Q: The target is a transporter-associated domain-containing protein from Enterobacterales.

Target sequence: MLEAIAGEFPDEDETPDIIADGDGWLVKGGADLHSLEQALDCQELVSPTADYASLAGMLLSHSGHMPTAGDVVELHNLRFEIIEVSDYRIELVRITKLSDELEV

Starting nanobody, numbered sequentially along the chain: EVQLVESGGGLVKPGGSLRLSCAASGFTVGDNAMFWFRQAPGKEREFVSAITRSGNTFYADSVKGRFTISRDNAKNSLYLQMNSLRAEDTAVYYCVTLSRINDNLDFYWGQGTLVTVSS

Predicted starting complex, target first:
Amino acid sequence: MLEAIAGEFPDEDETPDIIADGDGWLVKGGADLHSLEQALDCQELVSPTADYASLAGMLLSHSGHMPTAGDVVELHNLRFEIIEVSDYRIELVRITKLSDELEV
Amino acid sequence: EVQLVESGGGLVKPGGSLRLSCAASGFTVGDNAMFWFRQAPGKEREFVSAITRSGNTFYADSVKGRFTISRDNAKNSLYLQMNSLRAEDTAVYYCVTLSRINDNLDFYWGQGTLVTVSS
Repeated sequence: MLEAIAGEFPDEDETPDIIADGDGWLVKGGADLHSLEQALDCQELVSPTADYASLAGMLLSHSGHMPTAGDVVELHNLRFEIIEVSDYRIELVRITKLSDELEV
Repeated sequence: EVQLVESGGGLVKPGGSLRLSCAASGFTVGDNAMFWFRQAPGKEREFVSAITRSGNTFYADSVKGRFTISRDNAKNSLYLQMNSLRAEDTAVYYCVTLSRINDNLDFYWGQGTLVTVSS
């Protein structure tokens, strides 16, 4: 519960890397995968053999190239929709869970 | 310096339409990703729509086909056309930009405009 209490000390003019948005999340590309696992309540994003630690790193490793806005990557029962990309980095991703189709 | 001022909210019956506007100053709308978020009473805020610098648009599944995001770079303004409104669309709607004004990529939020969908 310390994270909820710590939220009353936001860094001046900075916003968090992970923003919940209803049934999903908006996540800056630089977000740490450990923090993202905690927010998503999953344990599938951090890999002991991977050479990446951020959301952008994971998505680049999967794709093998810089994606474009509108691209969708599906991994670990999650949908990663690329929202904003600069010339050299993934800036923002929208993440949702895939299992809605199993519930009809 | 950065300002986002929403307008166009109000009371509308289910099935009706509203057009939200957001006047921006202190930055250029066309050079930044722009968003609409909303927050219903007692709920977490949620993503509604985005338009990227290149003009690509994104929508939450709950609003696809009913809402349309657009911008007018000459007026430095963002819009949300909301059609086929439902009670669950009742919320405060926020205009938001993602910008790197001081070398940090941050979200900047407006004060919001209330939309009430009720019989």

A: Every structure and binding outcome here comes from prediction, not measurement.

Q: Does the T52A/N104R variant retain less affinity than the starting design?

A: No, it is predicted to hold more, and it becomes the template, the design on which further mutations are made. In the binder's CDR2, Ala52 only grazes target Ala69, Ile83 and Glu84, as threonine does. Position 104 in CDR3 has no stable partner before or after. The binder shifts, bringing its Ala33 and the backbone of its Arg53 onto target Glu84, while its Glu46 leaves target Asp21. A smaller residue at 52 may allow a closer fit, but neither mutation is tested alone.

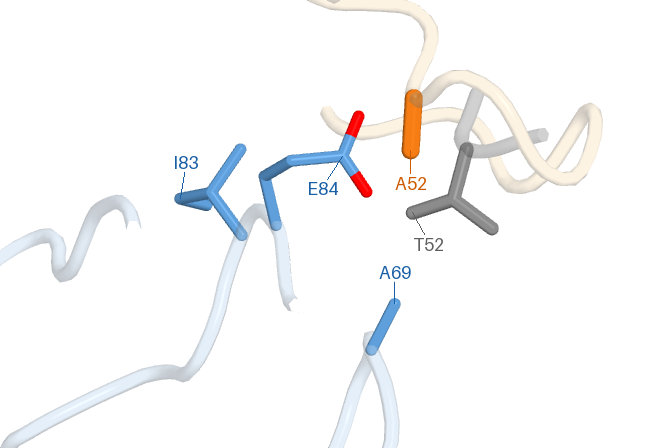
T52A beside target Ala69, Ile83 and Glu84, with the old side chain gray, the new one orange and target residues blue. Throughout, dashed lines are the polar contacts of just the one model drawn; a bond that most other predictions lack is treated as absent in the text.

Q: Is F58H/R104E a favourable change for binding?

A: It is predicted to be about neutral, so the template stays. The binder's Phe58, in CDR2, lies against target Ala69, Gly70, Glu81 and Ile83. In a shifted pose, histidine keeps the last two and adds a hydrogen bond to Glu81, which may offset the lost packing. Binder Glu104, like the arginine, finds no lasting contact.

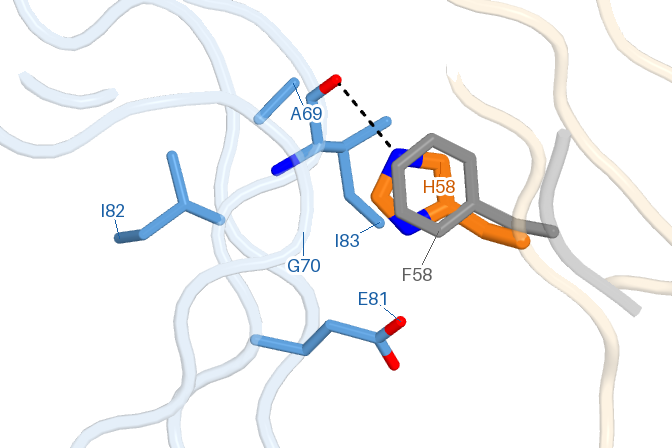
F58H with target Ala69, Gly70, Glu81, Ile82 and Ile83.

Q: Would A33S/F58Y strengthen the binder's grip?

A: No, the predicted grip is far weaker, and the binder cannot be placed reliably. In the template, Ala33 of CDR1 rests on target Glu84, and Phe58 covers the patch around target Ile83. Each mutation adds a hydroxyl, which needs room and a polar partner when buried. Either could be responsible.

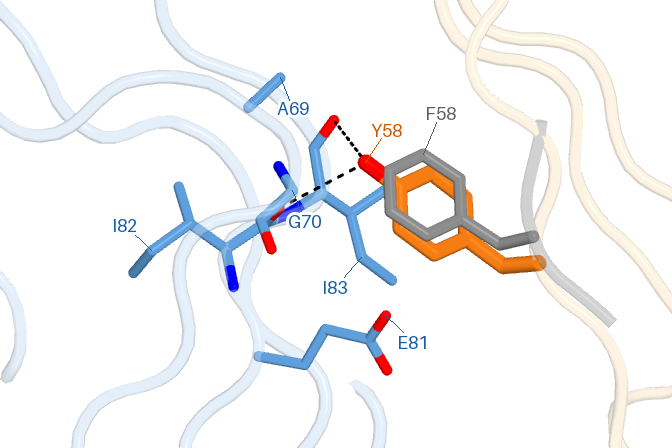
F58Y among target Ala69, Gly70, Glu81, Ile82 and Ile83.

Q: A52E/F107L: good idea or bad idea for binding?

A: Bad idea; predicted binding drops sharply, leaving no dependable model of the complex. Glutamate at binder position 52 would bring bulk and negative charge close to target Glu84. Leucine removes the CDR3 ring that sits on target Ile19 and Leu92. This pair alone cannot show which matters more.

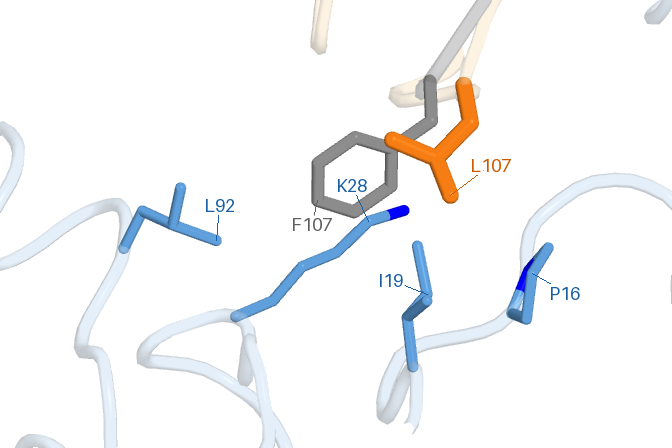
F107L laid onto the template's pose, with target Pro16, Ile19, Lys28 and Leu92.

Q: How does R104Y change affinity for the target?

A: It probably raises it, according to the prediction, and Tyr104 enters the template. Neither arginine nor tyrosine holds a steady contact with the target. The pose adjusts and binder Phe58 gains packing on target Ile82, so the benefit may be indirect. Contacts at 104 itself do not explain it.

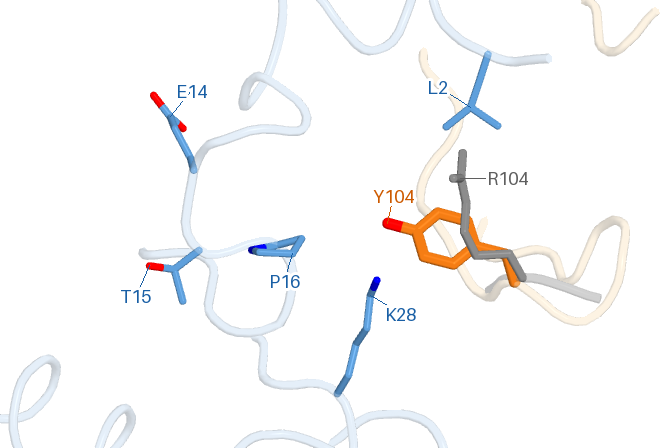
R104Y with target Leu2, Glu14, Thr15, Pro16 and Lys28.

Q: Does A52M/Y108F retain less affinity than this template?

A: Yes, it is predicted to retain far less, with no trustworthy pose. The binder's Tyr108, in CDR3, makes no consistent target contact, whereas its Ala52 lies just off target Ala69, Ile83 and Glu84. Crowding by the long methionine is plausible, though the second mutation leaves that unproven.

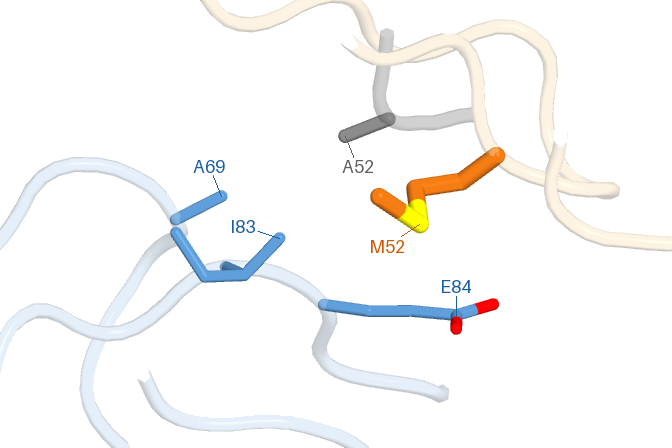
A52M beside target Ala69, Ile83 and Glu84.

Q: Is A52V by itself favourable?

A: No, it is computed to be strongly unfavourable, again without a reliable pose. Here binder position 52 is isolated, and just two extra methyl groups account for the loss. The light contact of alanine probably reflects a tight space with little left to fill. Valine is also branched like the original threonine, although the starting design does dock with that residue.

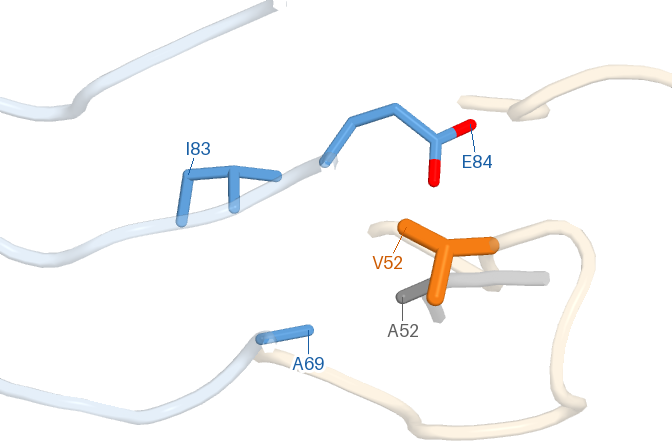
A52V beside target Ala69, Ile83 and Glu84.

Q: Would R53K strengthen the grip?

A: No, predicted binding stays roughly where it is, and the template keeps arginine. In CDR2, Arg53 forms a salt bridge with target Glu84 and a hydrogen bond to the backbone of target Val85. Lysine loses both, yet still packs on Glu84 and bonds to it through its own backbone. Those shared contacts may be the more important ones.

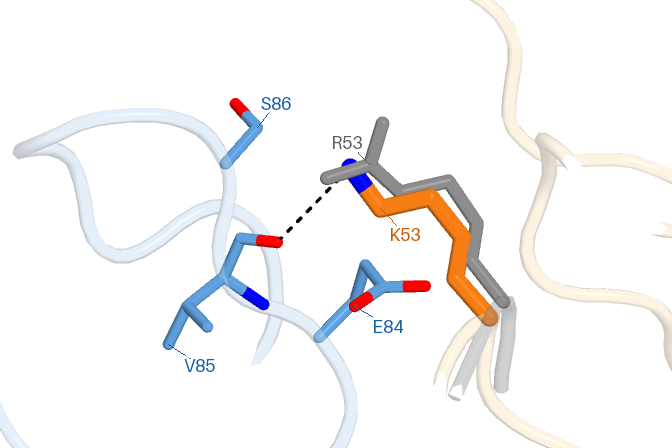
R53K with target Glu84, Val85 and Ser86.

Q: Is L105W a good idea or a bad one?

A: A bad one; computed binding falls steeply, and no convincing pose emerges. Leu105 in the binder's CDR3 packs against target Lys28 and Glu91, and its backbone hydrogen-bonds to Lys28. Even charged side chains have carbon stems that a leucine can lean on. Tryptophan's broad, rigid ring may fit them poorly.

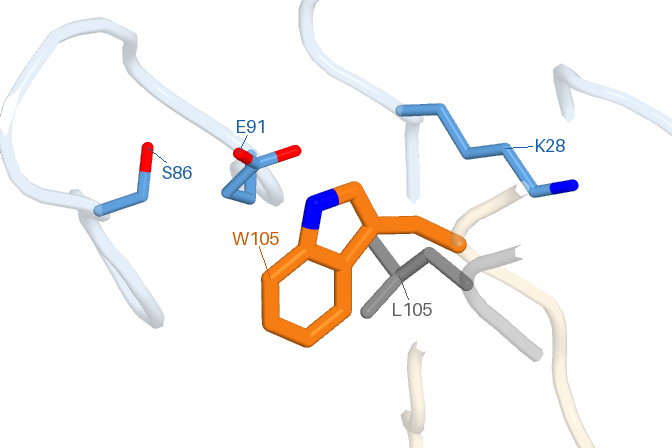
L105W with target Lys28, Ser86 and Glu91.

Q: What does Y104R/F107H do to affinity?

A: It is expected to lower it greatly, and the binder's placement becomes uncertain. Restoring Arg104 undoes an earlier gain. Histidine also puts a smaller, more polar ring where binder Phe107 meets the hydrophobic Ile19 and Leu92 of the target, so both mutations may contribute.

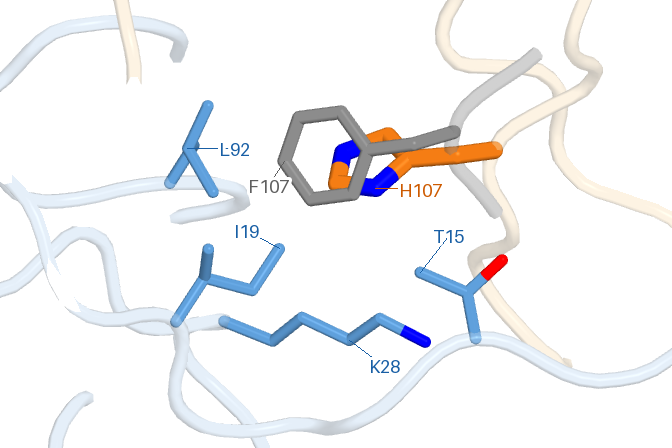
F107H with target Thr15, Ile19, Lys28 and Leu92.

Q: Does L98V/F107K hold less affinity than the template?

A: Yes, far less in the prediction, with no credible complex to inspect. The template's CDR3 residues Leu98 and Phe107 both touch target Leu92. Shortening one and putting a charge on the other could strip that hydrophobic cover, but their effects cannot be separated.

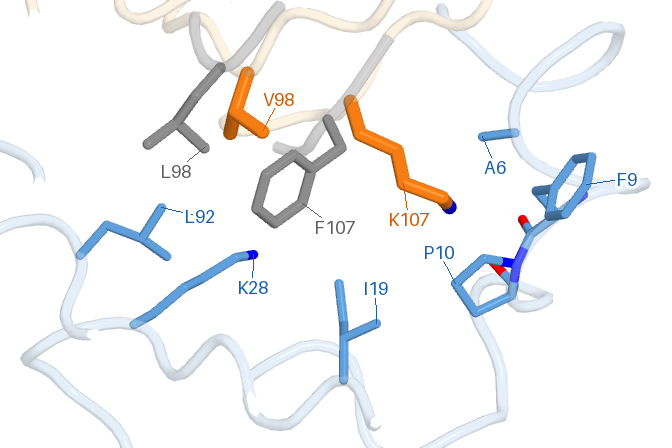
L98V/F107K laid onto the template's pose, with target residues including Phe9, Ile19, Lys28 and Leu92.

Q: Is N56V/Y104M a favourable change?

A: Yes, it is predicted to be favourable, and both mutations pass into the template. In CDR2, Asn56 packs on target Ala69 and hydrogen-bonds to its backbone. Valine keeps only the packing, and a nonpolar group may be cheaper to bury against alanine. Binder Met104 has no persistent contact, just like tyrosine. The contacts do not reveal which mutation brings the gain.

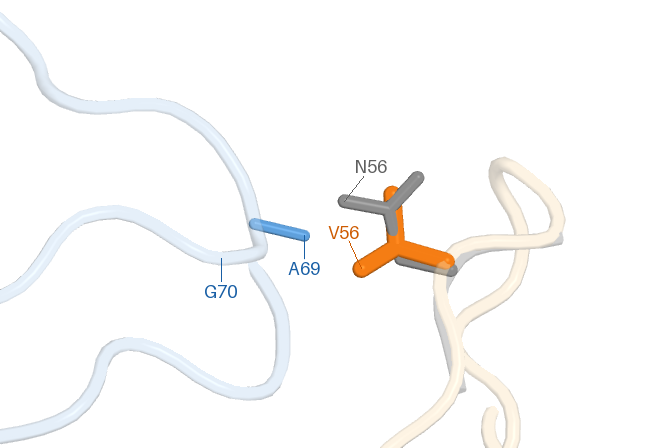
N56V beside target Ala69 and Gly70.

Q: Would V56K/L105T tighten the binder's hold?

A: No, it greatly weakens the modelled hold. Binder Lys56 reaches target Gly70 as well as Ala69. Binder Thr105 hydrogen-bonds to target Glu91, but gives up leucine's packing there and all contact with target Lys28. Elsewhere, binder Phe35 leaves target Ile83, and binder Phe47 loses its backbone bond to target Asp21. New packing on target Leu26 and Thr15 apparently cannot compensate. Losing the leucine is a plausible cause, though the lysine may share the blame.

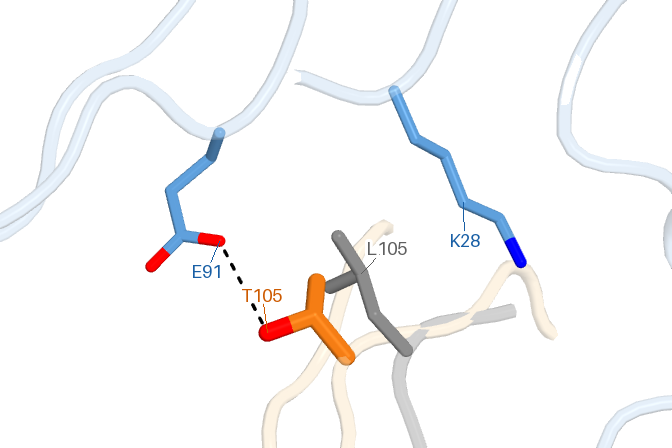
L105T with target Lys28 and Glu91.

Q: F107Y: good or bad for binding?

A: Neither, really. Predicted binding holds steady, and the template is unchanged. The binder's new tyrosine stays on target Ile19 and exchanges target Leu92 for Thr15, which looks like an even trade.

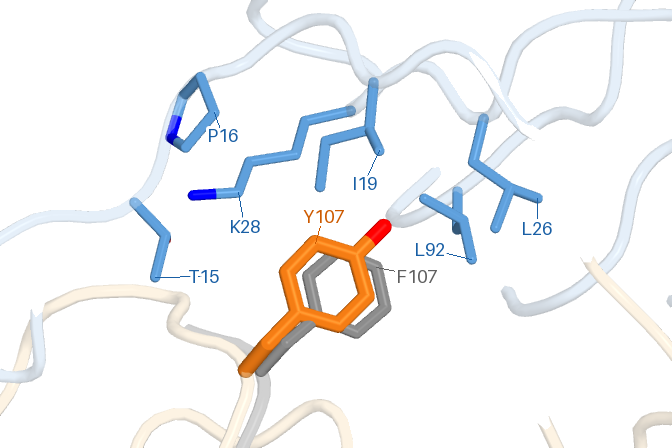
F107Y with target residues including Thr15, Ile19 and Leu92.

Q: How does L105W change affinity now that the template carries Val56 and Met104?

A: It probably lowers it a great deal here too, although this prediction does yield a pose. Binder Trp105 keeps the backbone bond to target Lys28 and both packs on and hydrogen-bonds to target Glu91, but no longer packs on Lys28. Binder Arg100 loses its salt bridge to Glu91, while also escaping the like charge of target Arg89. The binder's Asp106 and Phe107 pick up target Thr15. The large ring seems to rearrange CDR3 at a net cost.

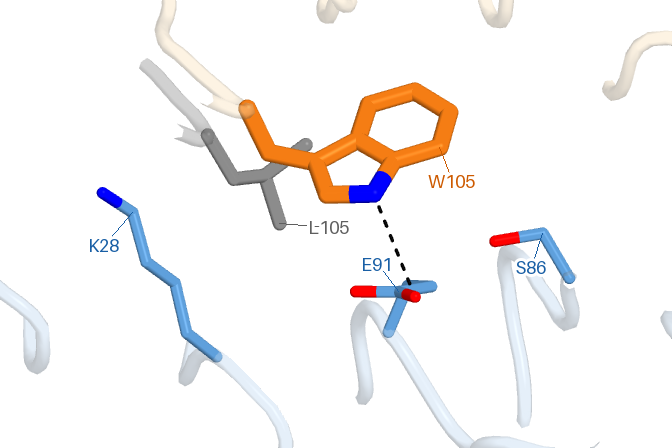
L105W beside target Lys28, Ser86 and Glu91.

Q: Does F107L alone retain less affinity than the template?

A: No, it is predicted to hold more, and it is kept. Binder Leu107 gives up the ring's contacts with target Ile19 and Leu92, instead packing on target Thr15 and bonding to it through the backbone. Binder Asp106 also gains packing and a hydrogen bond there, suggesting that the smaller side chain lets CDR3 settle against this target loop. That points to Glu52 as the likely problem in A52E/F107L, though the template differs.

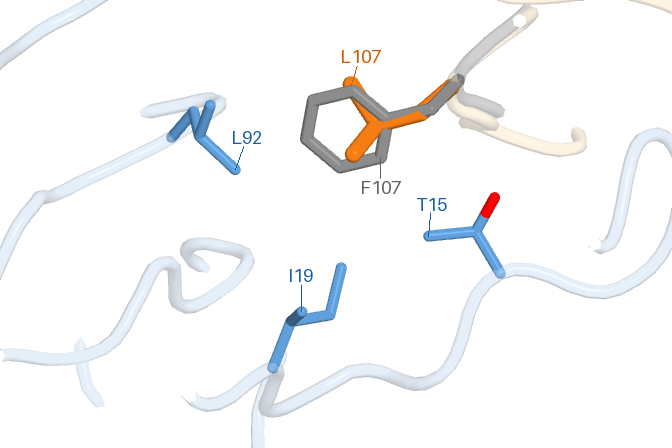
F107L with target Thr15, Ile19 and Leu92.

Q: Which design comes out best overall?

A: The one carrying T52A/N56V/N104M/F107L. Its predicted binding is far better than that of the start, and its interface is modelled with confidence.

Its sequence is: EVQLVESGGGLVKPGGSLRLSCAASGFTVGDNAMFWFRQAPGKEREFVSAIARSGVTFYADSVKGRFTISRDNAKNSLYLQMNSLRAEDTAVYYCVTLSRINDMLDLYWGQGTLVTVSS

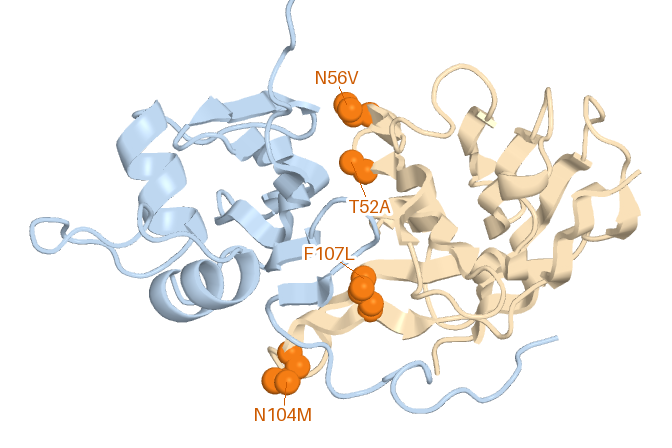
The whole final complex, with the target pale blue, the binder pale orange and side chains that differ from the start as orange spheres.

Q: What does this target want from a binder?

A: The predictions favour hydrophobic cover over its strands: binder Phe58 across target Glu81 to Ile83, binder Phe35 and Leu98 on target Leu92, and framework Phe37 and Phe47 on target Leu26 and Arg94, respectively. Around these, binder Arg53 and Arg100 pair with target Glu84 and Glu91. Lysine serves about as well at 53, and a design with histidine at 58 holds level.

Elsewhere on the binder, they favour a small alanine at 52, leucine at 105 against target Lys28 and Glu91, and leucine at 107, where it joins Asp106 on target Thr15. Valine at 56 and methionine at 104 are favoured as a pair, and 104 matters despite lacking a steady contact.

They argue against larger side chains at 52 and tryptophan at 105. Threonine at 105, lysine at 56, histidine or lysine at 107, valine at 98 and added hydroxyls at 33 and 58 also call for caution, though each appears only alongside another mutation.